The target is the bacterial histone acetyltransferase HPA2.

Target sequence: MSTTTELRVTTWSLEMRSAPRTPPRIAPEGLELRTIARPPLHFYRYLYETVGAPWLWVDRRRMDDAALATIVHDARVEIAVAYERGVPAGYYELDRRVPREVELAYFGLVPEAIGRGIGPWLLDAAIRRAWDAPEVERVWVHTCSLDHPSARATYERAGFTVYDVKETLQADPRPLPITPR

Starting binder sequence: MKLSPEARKDFEEFLRKTQEKYGRGVRDDPEKFEKFVKDLEKFYEEFEKKHGKKQFEELRRLTSEFLR

Backbone model:
Amino acid sequence: MSTTTELRVTTWSLEMRSAPRTPPRIAPEGLELRTIARPPLHFYRYLYETVGAPWLWVDRRRMDDAALATIVHDARVEIAVAYERGVPAGYYELDRRVPREVELAYFGLVPEAIGRGIGPWLLDAAIRRAWDAPEVERVWVHTCSLDHPSARATYERAGFTVYDVKETLQADPRPLPITPR
Amino acid sequence: MKLSPEARKDFEEFLRKTQEKYGRGVRDDPEKFEKFVKDLEKFYEEFEKKHGKKQFEELRRLTSEFLR
């Protein structure tokens, strides 16, 4: 058995228990948002990998196509893509499978879209979409020290509150090959 | 807030039954997860009725951490 380097990862769990009362953020010029119901798996993987690679997102990359399709083709898992003049700029994934709540499972921008005001708008859109069903009582998200360093503050400014902080040791995924699709 | 002793006993019983039925990693197996969600719906309804809103809020935090 080879030994891999372990990373000390801090994870913050955050929640919101009521919908925002403020007006929706205005979309930046040239941005539009579209939901997709059953994304082609190659397209979902493009979004996930392009958005998540800088932050070492690996969970969806490790799934074969059958497992991935069972999740991202489920009607209760909602995926929306932000397009800037026809080019994907970011996306979010809302998971409604646990009753009476929504998890913001993934949210982020492609690298060239970061720092241009798109993130706060996309996050606001995701939050409002999550609350757009009357039975929803809670929206939650988690982020970790491997994510964008501003991620926790961004969620807090949007109205999320930290309810748990946990430190774990996780194998560094970078030395290991990613399982073929 | 923490769960009361009675509420903690109910949650621990639910987790024990879940582990017996599905083993570990229930979120990573889509078929098991769908069955788990149905169990969770019933448990949520019973738990909120028995223990009230504040205890239920804490339960959902704990459930999120169990699934994470």

Every structure and binding effect described here is predicted by computation, and none has been measured.

Q: The first step is E57->Y + S64->L + E65->Q, in the binder's third helix. E57 rests against target R17, S64 hydrogen-bonds to target R138 and touches W140, and E65 hydrogen-bonds to target S13 and Y163. Would dropping this variant mean missing a better binder?

A: No, drop it; predicted binding declines sharply, and the starting design remains the reference. The variant has no reliable placement on the target. Leucine cannot make serine's side-chain hydrogen bond, which may matter, but any of the substitutions could be responsible.

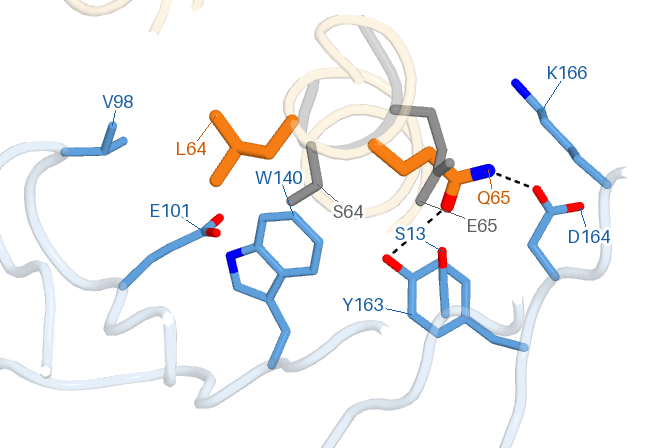
E65->Q and S64->L near target S13, W140 and Y163, with old side chains gray, new ones orange and target residues blue. Here and below, any dashes link polar atoms that lie close in one sampled model; the text counts only contacts that most of the models share.

Q: In the binder's second helix, E34 forms a salt bridge with target R76, close to the acidic D74, and E48 pairs with target R100. How does E34->L + E48->V compare with the reference?

A: It falls short in predicted affinity. L34 only grazes the target, V48 makes no lasting contact, and binder F56 leaves target R100. Hydrophobic side chains cannot replace the charge pairing with these arginines, which probably explains the decline.

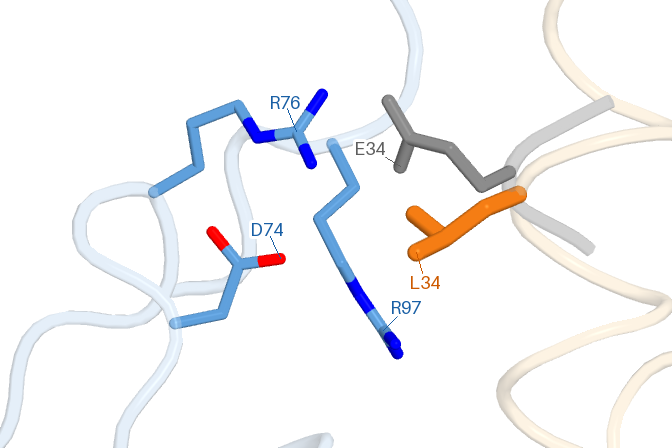
E34->L beside target D74, R76 and R97.

Q: Binder Y44 only brushes target V98, P99 and E101, while binder L59 has no stable contact. Does Y44->R + L59->G increase predicted binding, decrease it or leave it unchanged?

A: It increases it, and this becomes the reference. The binder shifts, and R44 lies against target R100 despite their shared charge, while G59 stays out of contact. Binder D28 and P30 reach target M63 and A67, and binder E48 and F56 lose R100. The gain may come from the new seating as a whole.

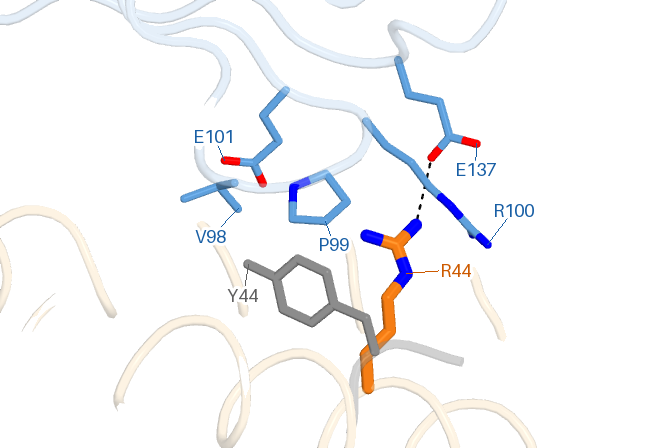
Y44->R among target V98, P99, R100, E101 and E137.

Q: R27, in a binder loop, forms a salt bridge with target E103, and binder F33 lies against target R97 and V98. Should R27->Y + F33->L be considered a downgrade?

A: Yes, a large predicted downgrade, with no dependable pose. Tyrosine lacks the charge to pair with E103, and leucine offers less surface than a phenyl ring. Either loss could loosen this end of the interface.

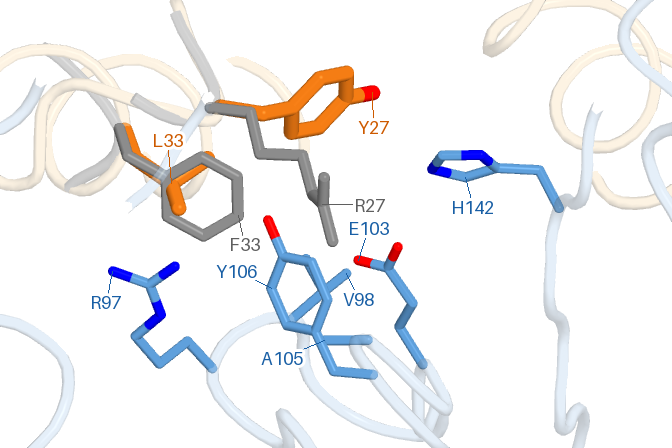
R27->Y and F33->L, laid onto the earlier pose, near target R97, V98 and E103.

Q: Binder K53 pairs with target E137, and binder E65 now pairs with target K166. If we set aside K53->M + E65->Y, do we miss an improvement?

A: No, modelled binding is far weaker. M53 has no lasting contact, and Y65 touches K166 without a salt bridge. Binder E57 and S64 also lose their contacts with target R17 and S13. Giving up charge pairs at both positions together is a plausible cause.

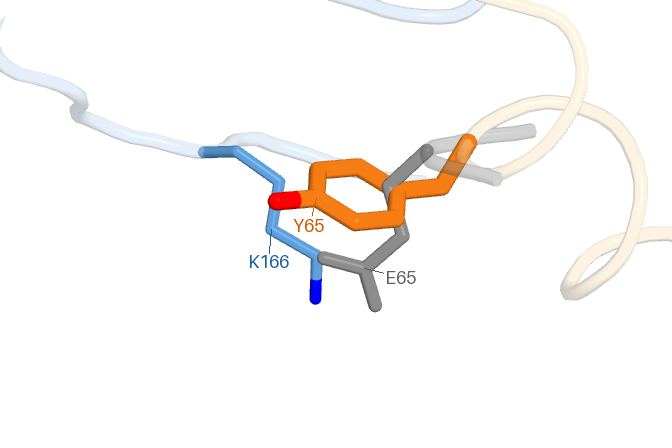
E65->Y beside target K166.

Q: Binder D28 touches target M63 but sits near the like-charged target D59, and binder E65 still pairs with target K166. How does D28->N + E65->L measure up?

A: It is predicted to outperform the reference, and replaces it. N28 hydrogen-bonds to target D59, so a neutral amide plausibly turns a repulsion into an attraction. Binder F66 gains contact with target W140, though binder P30 and S64 lose target A67 and S13. L65 makes no stable contact, so the K166 salt bridge is dispensable in this setting.

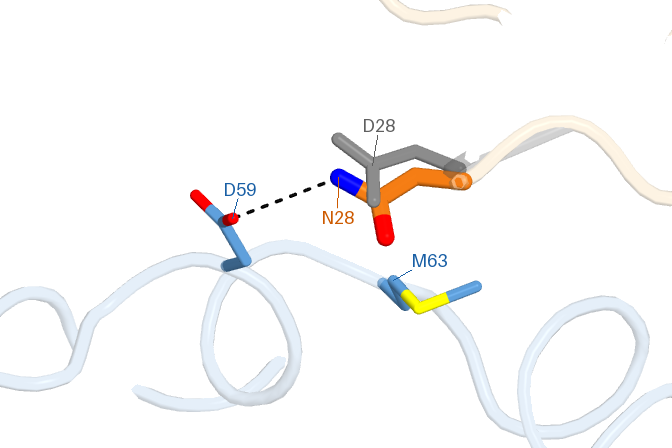
D28->N beside target D59 and M63.

Q: Binder E34 holds its salt bridge to target R76, and binder F66 leans on target W140. Is expected binding increased, decreased or unchanged by E34->D + F66->L?

A: Decreased. The shorter D34 keeps the salt bridge, but L66 does not engage the target. Lost aromatic packing is a reasonable suspect, and fresh contacts from binder S64 and L65 apparently do not make up the difference.

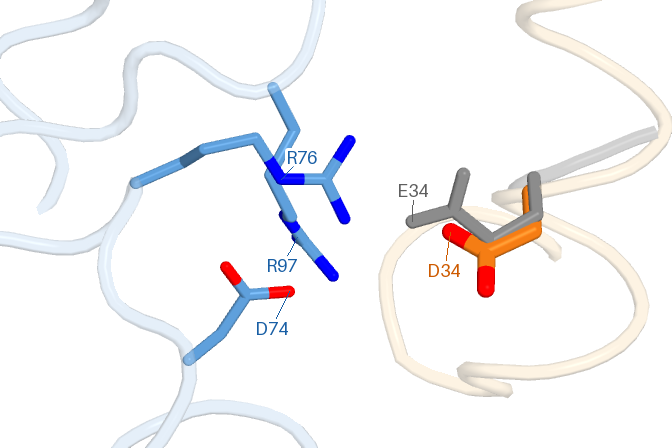
E34->D beside target D74, R76 and R97.

Q: Binder R44 now pairs with target E137 as well as lying against R100, and binder F66 touches target W140. Is R44->N + F66->W a downgrade?

A: Yes, the prediction is much worse. Neither new side chain keeps a contact, and the binder shifts, breaking the hydrogen bond from its N28 to target D59 even as salt bridges form elsewhere. Asparagine probably lacks the reach and charge useful at 44, and a larger ring at 66 does not preserve the packing.

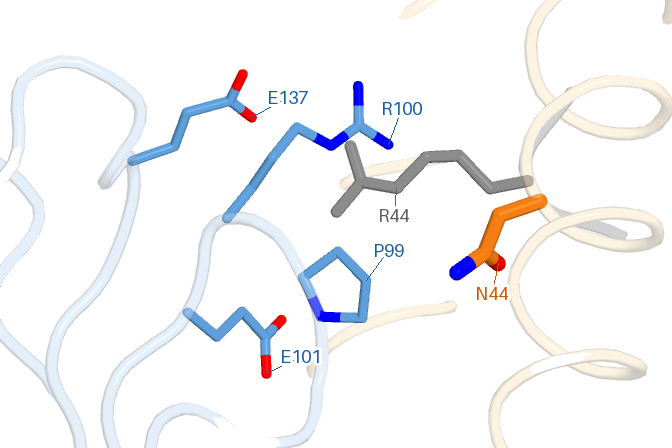
R44->N near target P99, R100, E101 and E137.

Q: Binder F33 covers target R97 and V98, binder E41 touches target P99 and pairs with R100, and binder R61 pairs with target E15 while resting on Y163. Would discarding F33->L + E41->A + R61->I cost us a better binder?

A: No, computed binding declines. L33 retains only R97, A41 and I61 fall out of contact, and the pose moves. The loss of both packing and salt bridges could account for it.

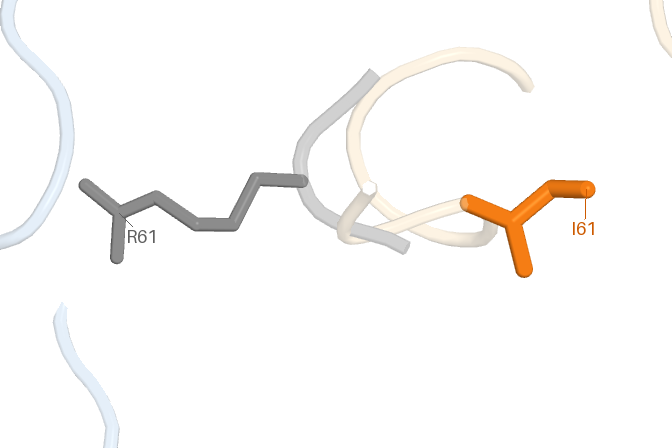
R61->I, with the old binder laid onto the new pose and no target residue near enough to be drawn.

Q: Binder R60 forms a salt bridge with target E101, close to target R138, and its neighbor R61 pairs with target E15. How does R60->E + R61->D compare with the reference?

A: It falls far short in the prediction, with no trustworthy placement. Both charge reversals would set an acid opposite a target glutamate, so repulsion is a likely reason.

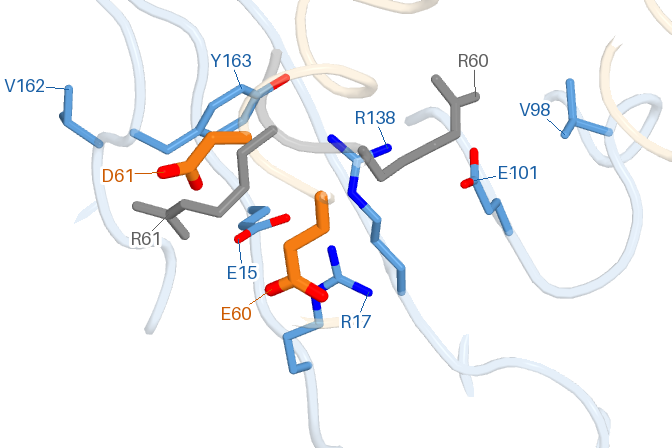
R60->E and R61->D, laid onto the earlier pose, near target E15, E101, R138 and Y163.

Q: Binder L40 just skims target V98, while binder R60 both touches and pairs with target E101. How would you classify the predicted effect of L40->K + R60->A on binding?

A: Greatly decreased, and no convincing complex emerges. Alanine removes most of the side chain that meets E101. Lysine at 40 might also disturb the binder's own hydrophobic packing, and the two effects cannot be separated.

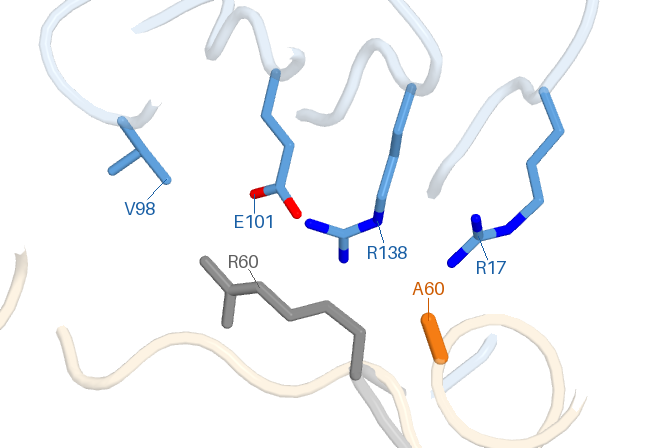
R60->A near target R17, V98, E101 and R138.

Q: Next comes F33->W + R60->K, again at the binder's ring on target R97 and V98 and its arginine on target E101. Is this a downgrade?

A: Yes, a steep one in the model, which settles on no reliable pose. Tryptophan may be too bulky at 33, or lysine may lack the broad, flat end that arginine offers at 60. Keeping the ring character and the charge is not enough here.

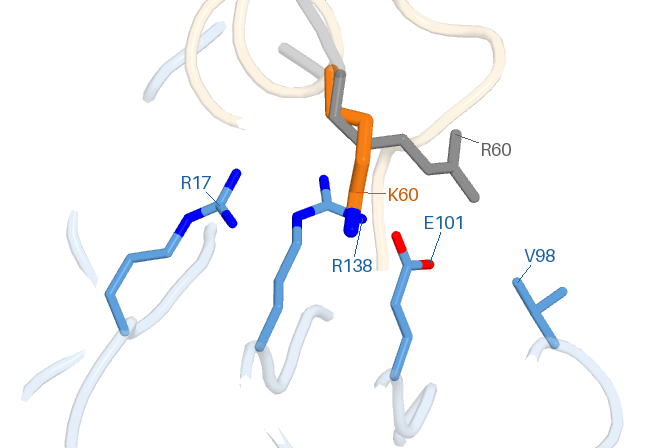
R60->K, laid onto the earlier pose, near target R17, V98, E101 and R138.

Q: Binder V37 sits against target V98, and binder K53 pairs with target E137. Would leaving out V37->P + K53->R mean overlooking a better binder?

A: No, leave it out; expected binding drops heavily, and the placement is uncertain. Proline lacks a backbone NH and tends to kink a helix, making it the likelier culprit, although K53->R is not tested alone.

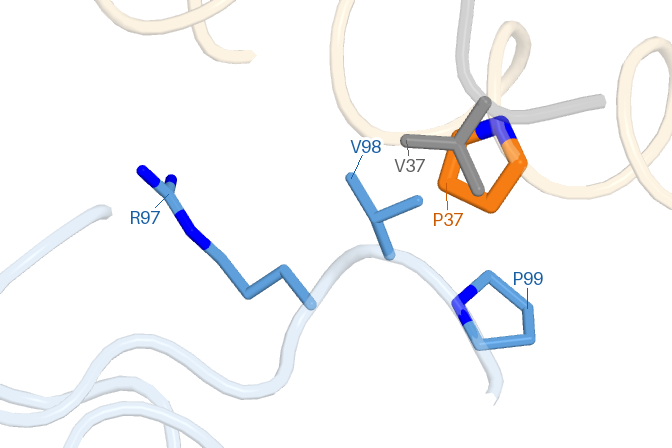
V37->P near target R97, V98 and P99.

Q: Binder F56 and L65 have no stable target contact, while binder R60 pairs with target E101 near the like-charged R138. How does F56->R + R60->Y + L65->E compare in affinity?

A: It is predicted to outperform the reference and is carried forward. R56 pairs with target E137 and lies along R100. Y60 rests on target E101 and R138 and hydrogen-bonds to E137, and the restored E65 pairs with target K166. In the shifted pose, binder R44 takes over the salt bridge to E101, and binder S64 engages target R138 and W140, while binder V37 and E41 lose target V98 and R100. Tyrosine may offer a flat, polar surface without repelling R138, though the credit belongs to the combination.

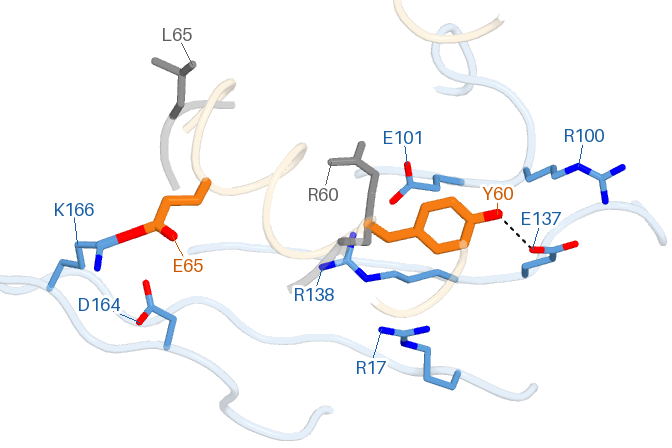
R60->Y and L65->E near target E101, E137, R138, D164 and K166.

Q: Binder E41 touches target P99, binder E58 grazes target R17, and binder E65 pairs with target K166. Does E41->D + E58->D + E65->A raise predicted binding, lower it or leave it alone?

A: It lowers it greatly. D41 hardly reaches P99, D58 still grazes R17, and A65 loses contact. The missing salt bridge may contribute, but an earlier reference managed without it. Aspartate's weaker preference for helices could also matter.

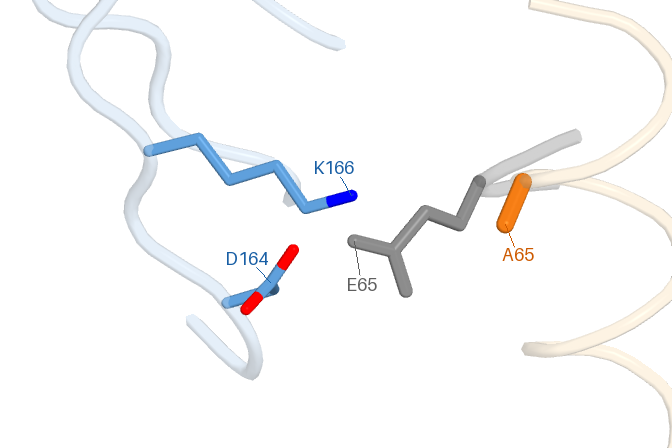
E65->A near target D164 and K166.

Q: Binder R27 pairs with target E103. The binder's terminal R68 hydrogen-bonds to target S13, rests on H142 and pairs with D164. Should R27->D + R68->A count as a downgrade?

A: Yes, a major predicted downgrade, without a credible pose. Aspartate would face the acidic E103, and alanine cannot reach the partners of R68, so both ends of the interface probably suffer.

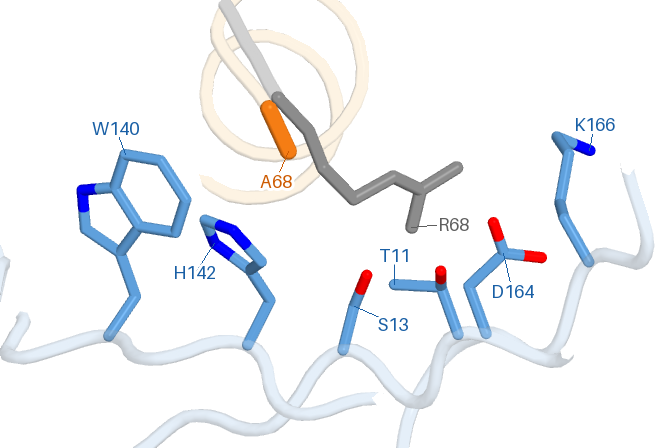
R68->A, laid onto the earlier pose, near target S13, H142, D164 and K166.

The best design comes from step 14. It carries D28->N + Y44->R + F56->R + L59->G + R60->Y relative to the start, has a confidently modelled interface, and is predicted to bind far better.

Final binder sequence: MKLSPEARKDFEEFLRKTQEKYGRGVRNDPEKFEKFVKDLEKFREEFEKKHGKKQREEGYRLTSEFLR

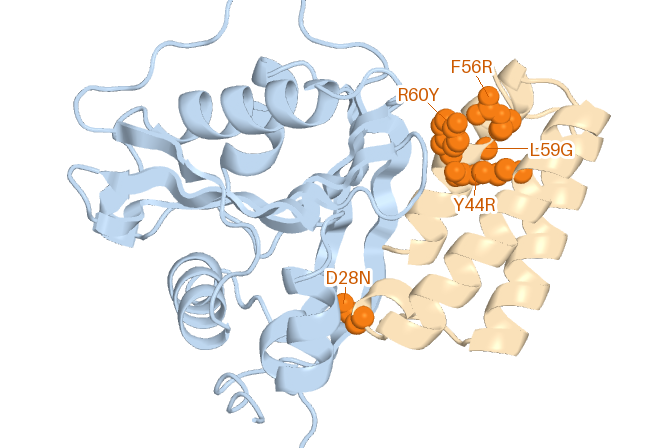
The final complex, with the target pale blue, the binder pale orange and side chains that differ from the start as orange spheres.

Because substitutions always come in groups, what this target wants at any one position remains an inference. The predictions favor long, charged side chains that reach opposite charges: binder R27, R44, R56, R61 and R68 meet target E103, E101, E137, E15 and D164 respectively, while binder E34 and E65 meet target R76 and K166. Position 65 is negotiable, since one improved design carries leucine there.

Among these charges, the predictions favor close packing, with binder P30 on target T70 and I71, F33 on target R97, and E41 on target P99. They also favor a neutral amide at binder 28, a small hydrogen-bonding serine at 64 by target R138 and W140, and tyrosine at 60 in the company of R44 and R56. They argue against acids facing target glutamates, trimming the long side chains that make contact, resizing F33 or F66, and putting proline in the middle of the binder's second helix.